# Binder design at the strand and loop surface of a DUF5655 protein

A phenylalanine from one of the target's helices stood out in a site otherwise built from strands and loops. The target was a DUF5655 domain-containing protein from Eubacteriales, and the binder a 74-residue minibinder.

Target sequence: MDSDILFLWEGWPSALALYVQLEGRLLERYPGMQIRTTKTQVSFSNRYIFALASPPKRKKEDHLVVSFGLGYEKRSPRIFCAAEAARNRWTHHVAVRTPEELDAELFGWLDEAYAFSAAK

Starting binder: GMSLEQILTLLRSLQLFMSPEEAAEIQRRIMALAGREGARRLLDEYMDELERRGEVTAQTILEVLDDVEEFVRQ

The predicted pose of the binder on its target:
Amino acid sequence: MDSDILFLWEGWPSALALYVQLEGRLLERYPGMQIRTTKTQVSFSNRYIFALASPPKRKKEDHLVVSFGLGYEKRSPRIFCAAEAARNRWTHHVAVRTPEELDAELFGWLDEAYAFSAAK
Amino acid sequence: GMSLEQILTLLRSLQLFMSPEEAAEIQRRIMALAGREGARRLLDEYMDELERRGEVTAQTILEVLDDVEEFVRQ
């Protein structure tokens, strides 16, 4: 396990386990995708960053946060926050608490974000 | 104008629309300017104006950083 990954997810063991599953699925799904780990998050990019994985804001919580960008606002009960960061540039944030939530719906949204990022 | 905290929050949102290299470079340059009092106030004003006009992009932020850095170098 890379030390940068262990440092980022320190204190969030359930989020780390979910992150490892997400990473494996994304590497399979998107050939040529780049992964970058920082002190606060992991970014996934083709030409541009299309998604992020991060720990929750609060130390008491232990879920994975998956974020992705689209040119429109996607609405879903699973999206706990969405914002127009710039004209026609919407961020979306999803809390993932169980492996079952890494599902076809979520990956469908990530496919949209991947395609949006590639087309720019 | 925008506070440093507001600028950083905006950048976290915008990175989803930048290359990893652009996002890292912009953050580094903003943090460097935040340590210089006069540069910080000018940055706050320019970023606030970009946001009001709906013109916040990687390119426009880089242009603001260029302008602020040139001004304070004088």
């Amino acid at each position: 396990m890379d030390s940068d990954i262990l440092f980022l997810w320190e204190g969030w063991p359930s989020a780390l386990a979910l992150y490892v599953q997400l990473e494996g699925r994304l590497l399979e799904r998107y050939p040529g995708m780049q992964i970058r780990t920082t002190k606060t998050q992991v970014s996934f990019s083709n030409r541009y960053i299309f998604a992020l994985a991060s720990p929750p804001k609060r130390k008491k919580e232990d879920h994975l946060v998956v974020s992705f960008g689209l040119g429109y606002e996607k609405r879903s009960p699973r999206i706990f926050c969405a914002a127009e960061a710039a004209r026609n540039r919407w961020t979306h944030h999803v809390a993932v608490r169980t492996p079952e939530e890494l599902d076809a719906e979520l990956f469908g949204w990530l496919d949209e974000a991947y395609a949006f990022s590639a087309a720019k | 104008g925008m506070s440093l905290e507001q600028i950083l929050t905006l950048l976290r949102s915008l990175q989803l629309f930048m290359s990893p290299e652009e996002a890292a470079e912009i953050q580094r340059r903003i943090m460097a300017l935040a340590g210089r009092e006069g540069a910080r106030r000018l940055l706050d004003e320019y970023m606030d104006e970009l946001e009001r006009r709906g013109e916040v992009t990687a390119q426009t932020i880089l242009e603001v950083l260029d302008d602020v850095e040139e001004f304070v170098r004088q």

Structures and outcomes were computed rather than measured, with each change judged by how a predictive model rated the interface. Every round altered the incumbent, the best design so far, and was compared with it.

## The central loop and helix 1

Round 1 introduced p.Leu16Asp/p.Glu22Lys, and the variant was predicted to bind far more weakly. The binder's Leu16, in the central loop between helices 1 and 2, had lain against the target's Ala51, Leu52, Ser67, Phe68, Gly69 and Thr91. Glu22, in helix 2, had only grazed the target's Tyr48. No reliable pose emerged. Placing a carboxylate on that largely nonpolar patch was the likelier cost, although the charge reversal was not tested separately.

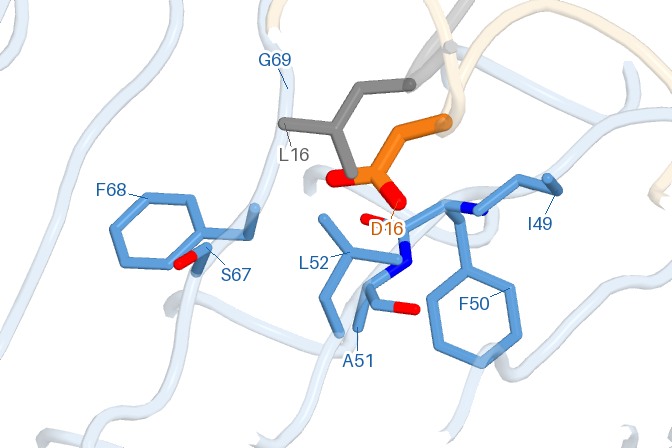
The p.Leu16Asp variant laid onto the earlier pose near target Ala51, Leu52 and Phe68, with the old side chain gray, the new one orange and target residues blue. Dashes in these pictures mark polar contacts in a single prediction; the description keeps to bonds found in a majority of the models.

In round 2, the loop substitutions p.Leu16Val/p.Ser19Thr were computed to be strongly favorable and gave a new incumbent. Val16 kept the target's Leu52, Phe68, Gly69 and Thr91, exchanging Ala51 and Ser67 for Phe50. Thr19 added the target's Arg47 to serine's contact with Tyr48. The binder's Ser13 also gained a backbone hydrogen bond to target Thr91, which the binder's Phe17 stopped touching. These compact, beta-branched side chains may have seated the loop better, but neither could be credited alone.

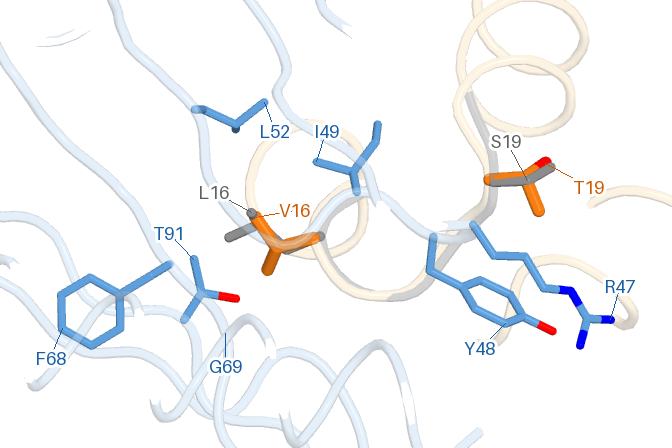
The p.Leu16Val/p.Ser19Thr substitutions with target Arg47, Tyr48, Leu52, Phe68 and Thr91.

Round 3 tried p.Gln15Met/p.Met18Ile, for which much weaker binding was predicted. At the end of binder helix 1, Gln15 had hydrogen-bonded to the target's Gln41 and rested on Leu52. Methionine, lacking the amide, merely brushed Gln41 and Ile49. In the loop, Ile18 preserved methionine's main-chain hydrogen bond with target Ile49, so the clearer loss lay at position 15.

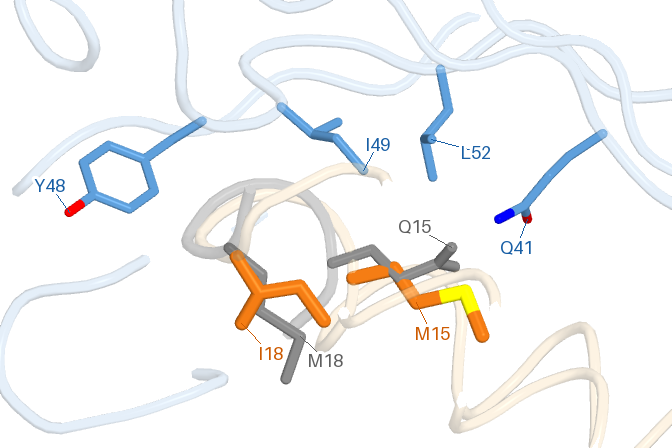
The p.Gln15Met/p.Met18Ile substitutions beside target Gln41, Ile49 and Leu52.

Round 4's p.Ser13Leu, in helix 1, was computed to be highly unfavorable. Leucine retained the backbone hydrogen bond to the target's Thr91 and packed against Ala83 and Thr91 in place of Ala85. The binder's Gln15, however, left target Leu52, suggesting that the added bulk had shifted the helix.

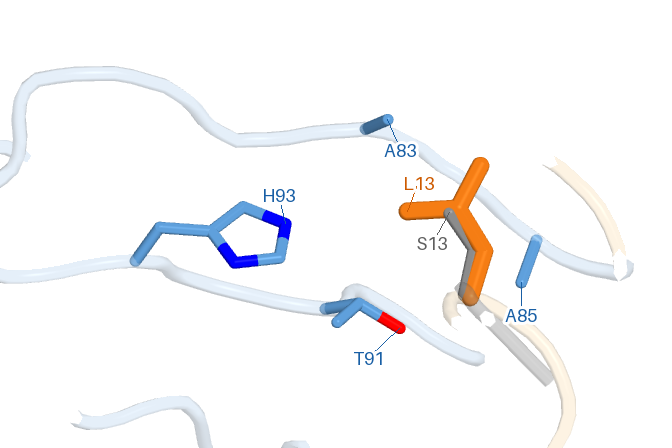
The p.Ser13Leu substitution among target Ala83, Ala85, Thr91 and His93.

## The start of helix 2

With p.Pro20Glu in round 5, the binder was predicted to bind more tightly, and this variant became the incumbent. Proline, at the start of helix 2, had touched the target's Ser45 and Ile49. Glutamate kept both, packed against Arg36 and formed hydrogen bonds to Ser43 and Ser45. A carboxylate can accept bonds from serine hydroxyls as proline cannot, and the nearby positive arginine probably suited it too.

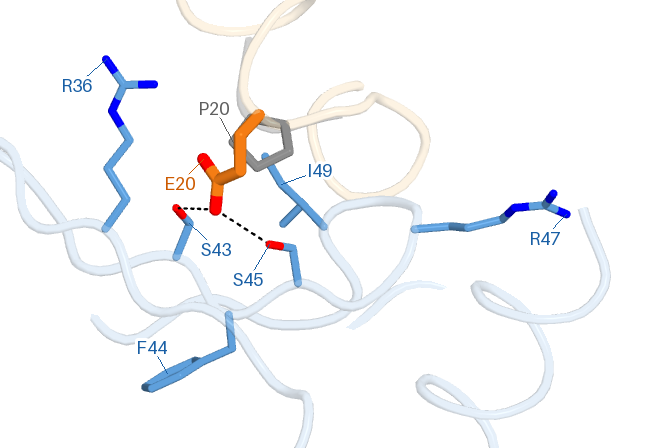
The p.Pro20Glu substitution with target Arg36, Ser43, Ser45 and Ile49.

## Along helix 1 and the central loop

Round 6 combined p.Leu10Ile/p.Thr19Gln and was computed to be markedly unfavorable. In helix 1, Ile10 lost leucine's faint contact with the target's Ala85, while Gln19 in the loop still lay on target Tyr48. The binder's Gln15 slipped off target Leu52. These modest changes did not readily explain so large a drop.

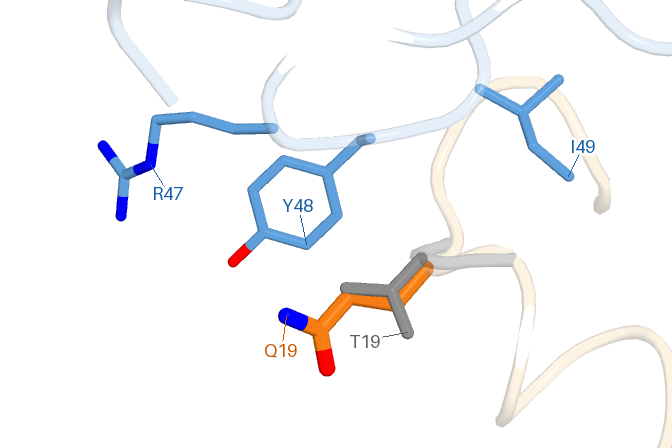
The p.Thr19Gln substitution beside target Arg47, Tyr48 and Ile49.

The round 7 variant, p.Arg12Ile/p.Phe17Met, was predicted to bind far more weakly. Arg12 in helix 1 had scarcely reached the target's Leu52, whereas Phe17 in the loop had nestled among the target's Gly69, Arg89, Trp90 and Phe116. The model could not place the variant with confidence. Flexible methionine may have been a poor replacement for a flat ring among those aromatic and arginine side chains, though Ile12 could have contributed.

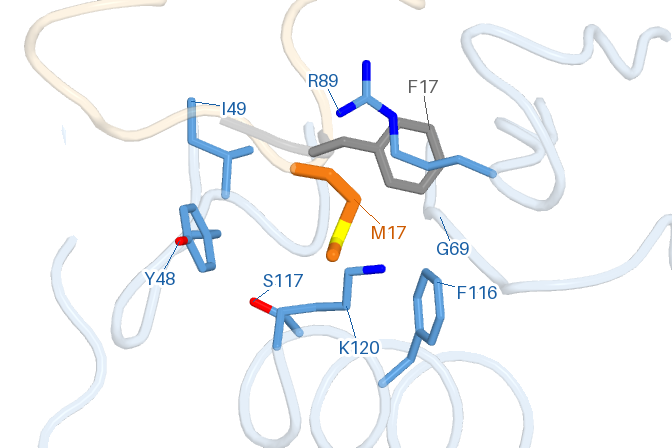
The p.Phe17Met substitution near target Gly69, Arg89 and Phe116.

Round 8 made the single substitution p.Leu14His, with a strongly unfavorable computed effect. Leu14, in helix 1, had packed on the target's Ala85, and histidine left the docking uncertain. An alanine methyl offers a polar ring no hydrogen-bonding partner, which suggested that even this small contact called for a nonpolar residue.

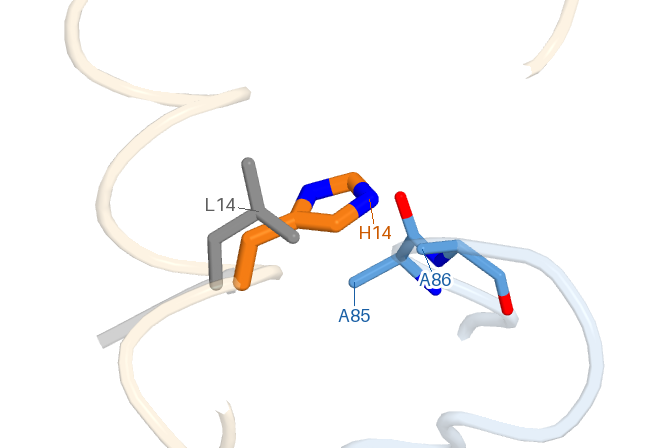
The p.Leu14His variant laid onto the earlier pose beside target Ala85 and Ala86.

Much weaker binding was predicted for p.Phe17Gln in round 9. Glutamine still touched the target's Arg89 and Phe116 and made backbone hydrogen bonds with Ile49 and Lys120, but it lost Gly69 and Trp90. The binder's Ser13 gained packing on target Thr91 and a hydrogen bond to His93. Meanwhile, the binder's Val16 lifted off target Phe68 and Gly69, and its Gln15 off Leu52. The new polar bonds apparently could not replace a ring that also held its neighbors in position.

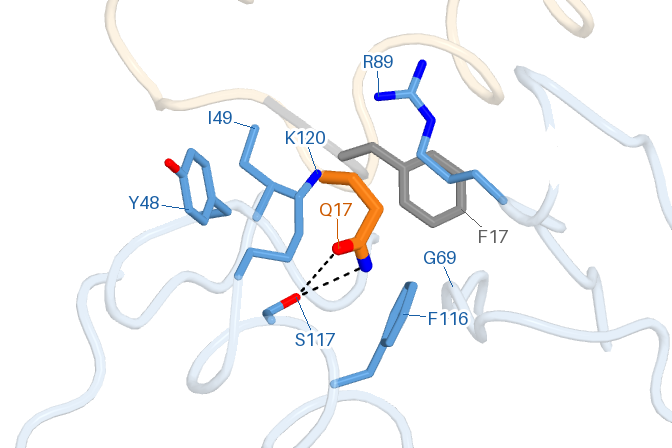
The p.Phe17Gln substitution with target Ile49, Arg89, Phe116 and Lys120.

Round 10 paired p.Leu14Phe/p.Glu20Asp, a combination computed to be very unfavorable. Phe14 stayed on the target's Ala85. The shorter Asp20 kept its hydrogen bonds to target Ser43 and Ser45 and its contact with Arg36, but no longer packed on Ser45 or Ile49. The binder's Phe17 and Val56 gained contacts with target Ala85, while its Gln15 lost Leu52 and its Val16 lost Phe68. Either the bulkier ring or the shorter acid might have tilted the binder.

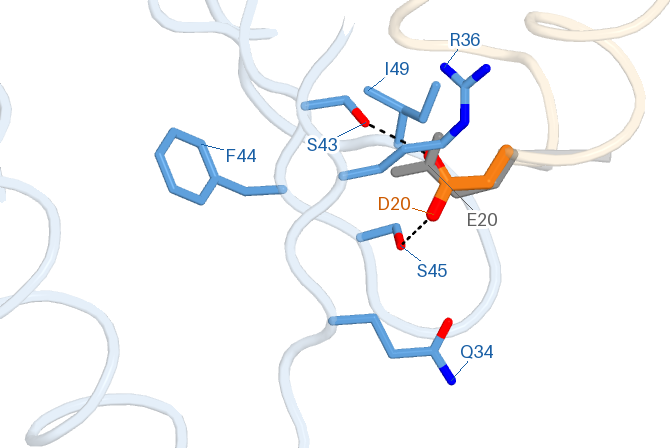
The p.Glu20Asp substitution with target Arg36, Ser43, Ser45 and Ile49.

In round 11, p.Gln15Asp was predicted to weaken binding sharply. The binder's glutamine had bonded to target Gln41 and lain across Leu52, and aspartate yielded no dependable pose. Since methionine had also fared poorly here, albeit in a pair, the position seemed to need both length and a neutral polar tip.

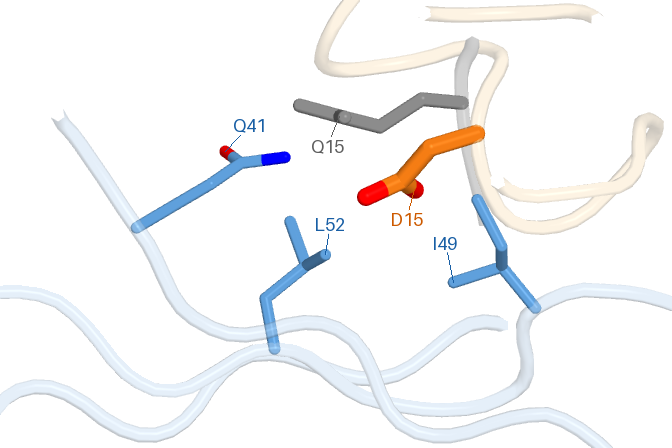
The p.Gln15Asp variant laid onto the earlier pose near target Gln41, Ile49 and Leu52.

Round 12 brought p.Leu10Tyr/p.Phe17Ile, and the computed result was severely unfavorable. No trustworthy complex was obtained. Tyrosine added bulk where the binder's Leu10 had just reached target Ala85, and isoleucine removed the ring from beside target Trp90 and Phe116. The ring's loss was the more plausible cause, given the earlier result with glutamine alone.

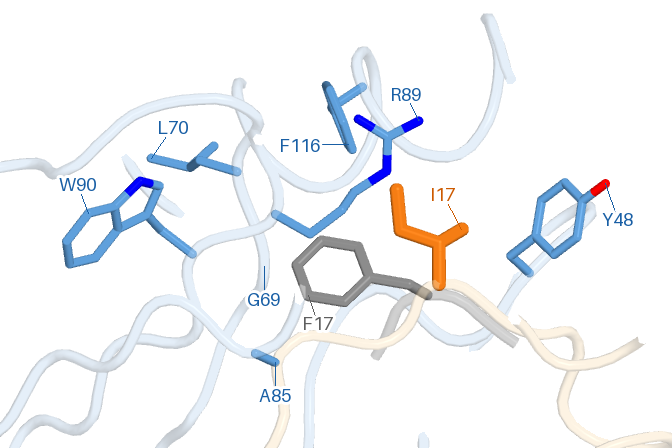
The p.Phe17Ile variant laid onto the earlier pose among target Gly69, Arg89, Trp90 and Phe116.

## Helix 3 and the loop beyond it

Round 13's p.Asp44Ser/p.Val56Pro was predicted to bind more tightly and took over as the incumbent. Binder position 44, in helix 3, had no persistent target contact before or after. In the following loop, Pro56 packed on the target's Ala86, which valine had only skimmed, and the binder's Gly54 gained a main-chain hydrogen bond with target Arg87. Proline may have stiffened the loop in a suitable shape, although removing the charge at position 44 could also have helped.

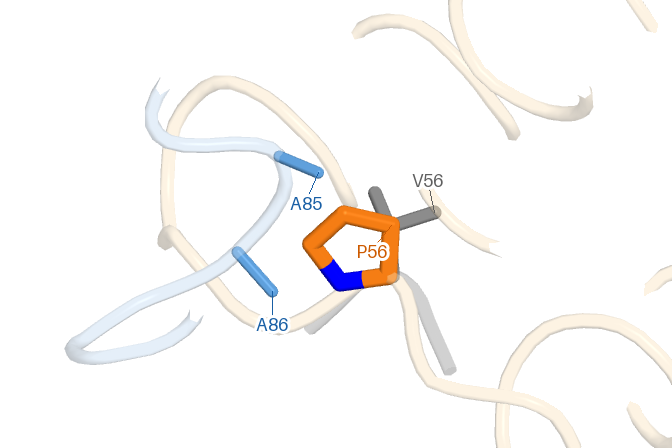
The p.Val56Pro substitution beside target Ala85 and Ala86.

## The central loop and its flanks

For round 14, p.Met18Ala/p.Ala23Leu was computed to be heavily unfavorable. The binder's Met18 had bonded to target Ile49 through its main chain, and Ala23 in helix 2 had lightly touched the same residue. The variant's placement was unresolved. Alanine could in principle make the same bond, so lost support for the loop or crowding by leucine were possible explanations.

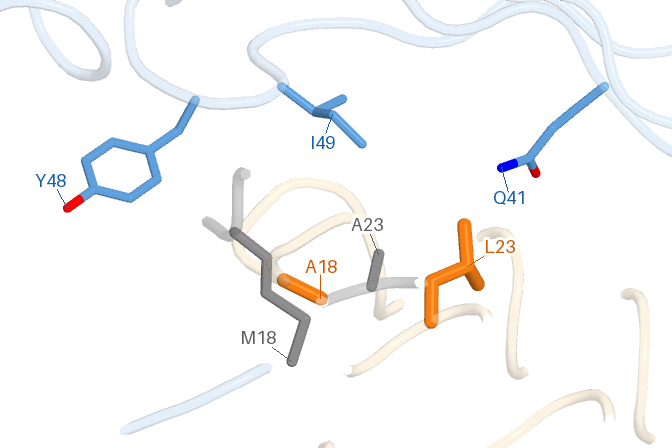
The p.Met18Ala/p.Ala23Leu substitutions near target Gln41, Tyr48 and Ile49.

Round 15 tested p.Phe17Leu alone, and the variant was predicted to bind much more weakly. The model found no convincing pose to replace the one in which the binder's ring met target Gly69, Arg89, Trp90 and Phe116. Because leucine is also hydrophobic, the result implied that phenylalanine's size and flat shape mattered.

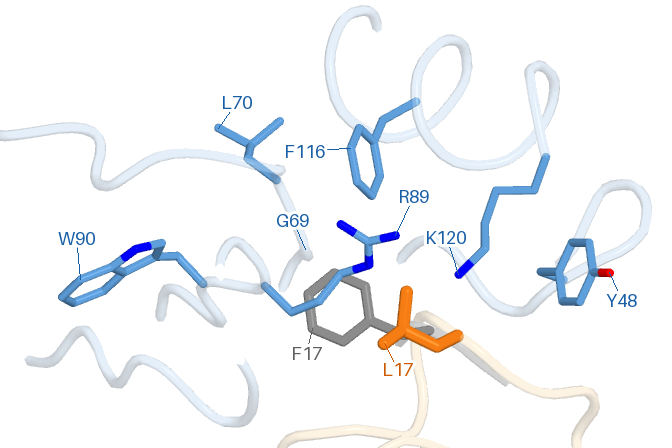
The p.Phe17Leu variant laid onto the earlier pose among target Gly69, Arg89, Trp90 and Phe116.

The loop substitutions of round 16, p.Val16Ile/p.Thr19Phe, were computed to be decidedly unfavorable, with a large drop. Val16 had fitted against the target's Phe50, Ala51, Leu52, Phe68, Gly69 and Thr91, and Thr19 against Tyr48. With both enlarged, the binder had no reliable placement. Crowding was plausible, but the starting design had accommodated leucine at position 16, so isoleucine's size alone was an incomplete explanation.

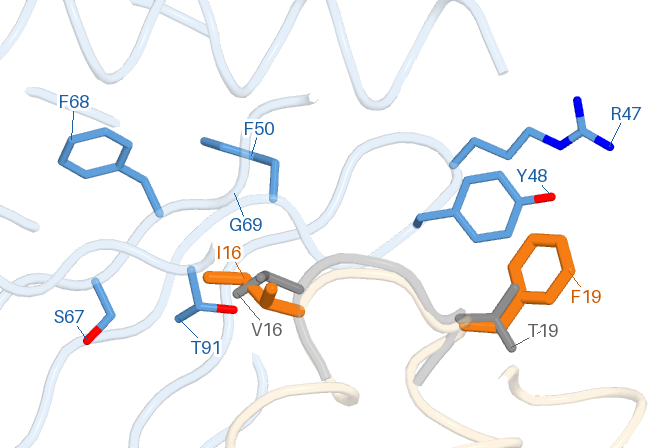
The p.Val16Ile/p.Thr19Phe substitutions with target Tyr48, Phe50, Phe68 and Thr91.

In round 17, p.Phe17Tyr/p.Thr19Asp led to far weaker predicted binding, and the pose was uncertain. Tyrosine kept the binder's ring but added a hydroxyl that may have lacked room or a partner near target Trp90 and Phe116. Aspartate put a charge where threonine had rested on target Tyr48. Their effects could not be separated.

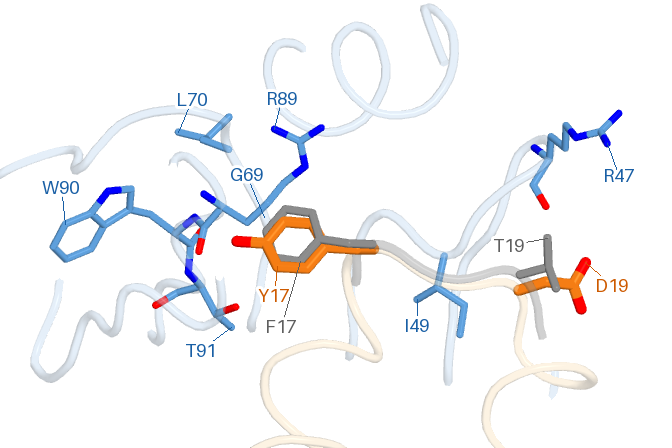
The p.Phe17Tyr/p.Thr19Asp variant laid onto the earlier pose near target Arg47, Arg89 and Trp90.

## The contacts around target Ala85 to Arg87

Round 18 introduced p.Ser13Thr/p.Gly54Ile, which was computed to be unfavorable. Thr13 in helix 1 kept the backbone hydrogen bond to target Thr91 and added packing on Ala85. In the loop after helix 3, Ile54 lost glycine's bond with target Arg87, and the binder's Glu55 displaced Pro56 from target Ala86. Glycine allows backbone angles that isoleucine resists, so a reshaped loop was the likelier cause.

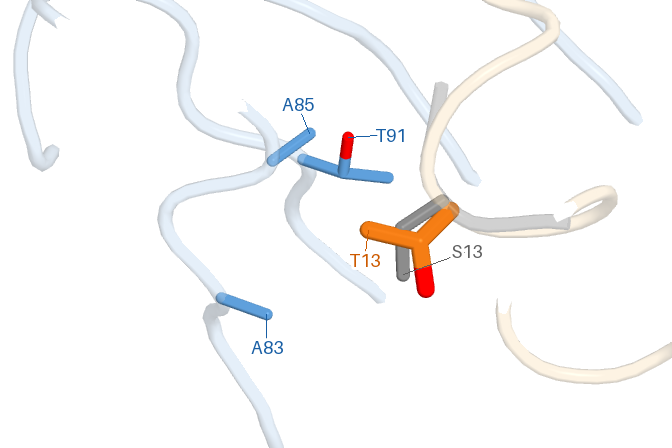
The p.Ser13Thr substitution beside target Ala83, Ala85 and Thr91.

Round 19's variant, p.Leu14Lys/p.Phe17Tyr, was predicted to bind far more weakly and could not be docked with confidence. Lysine brought a charge to the binder's nonpolar contact with target Ala85, while tyrosine again added a hydroxyl to the ring that had met target Arg89 and Trp90. Both may have hurt, but tyrosine was never tested alone.

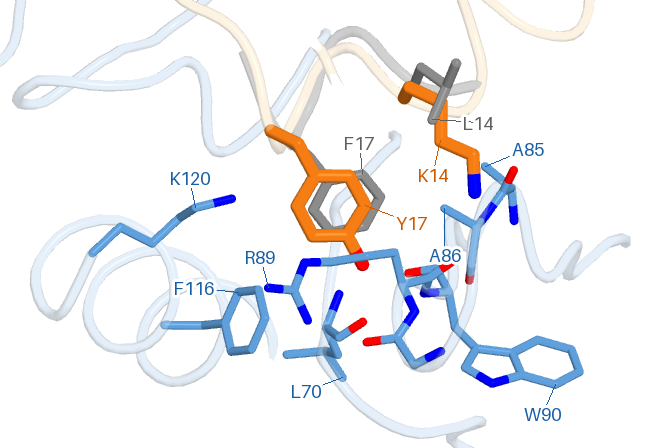
The p.Leu14Lys/p.Phe17Tyr variant laid onto the earlier pose near target Ala85, Arg89, Trp90 and Phe116.

## The interface as a whole

The best design came from round 13 and carried p.Leu16Val/p.Ser19Thr/p.Pro20Glu/p.Asp44Ser/p.Val56Pro. It was predicted to bind far more tightly than the starting binder, with a confidently modelled interface.

Final binder: GMSLEQILTLLRSLQVFMTEEEAAEIQRRIMALAGREGARRLLSEYMDELERRGEPTAQTILEVLDDVEEFVRQ

In this model, the binder's Glu20 kept its hydrogen bond to target Ser43, though not the one to Ser45. The binder's Glu21 formed a salt bridge with target Arg36, and its Arg53 made a backbone hydrogen bond to target Arg87.

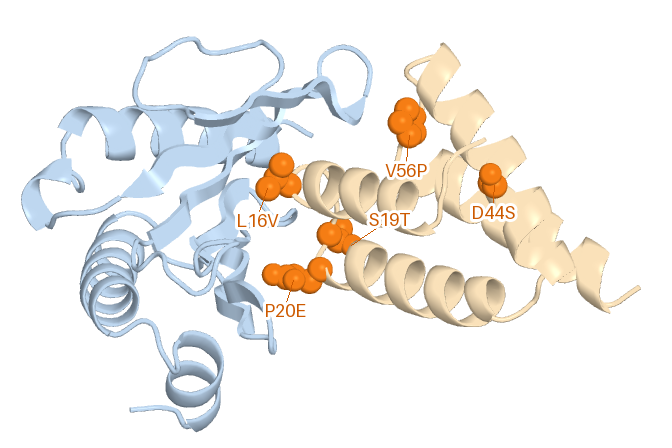
The whole final complex, with the target pale blue, the binder pale orange and side chains that differ from the start as orange spheres.

The predictions favored a binder anchored by its central loop: phenylalanine at 17 against target Arg89, Trp90 and Phe116, compact valine at 16 on the patch around Leu52 and Phe68, and a main-chain bond from 18 to Ile49. Threonine at 19 suited target Tyr48, though its benefit was never separated from valine's.

On one side of that anchor, the predictions favored small serine at 13, leucine at 14 over target Ala85 and glutamine at 15 reaching target Gln41. On the other, they favored glutamate at 20 beside target Arg36 and Ser43. Glycine at 54 and proline at 56 appeared to suit the contact with target Ala86 and Arg87.

Single substitutions argued against losing the ring at 17, adding bulk at 13, putting a polar ring at 14 or placing a short acid at 15. Paired substitutions also cautioned, less conclusively, against tyrosine at 17, charge at 14 or 16, and larger or acidic residues at 19.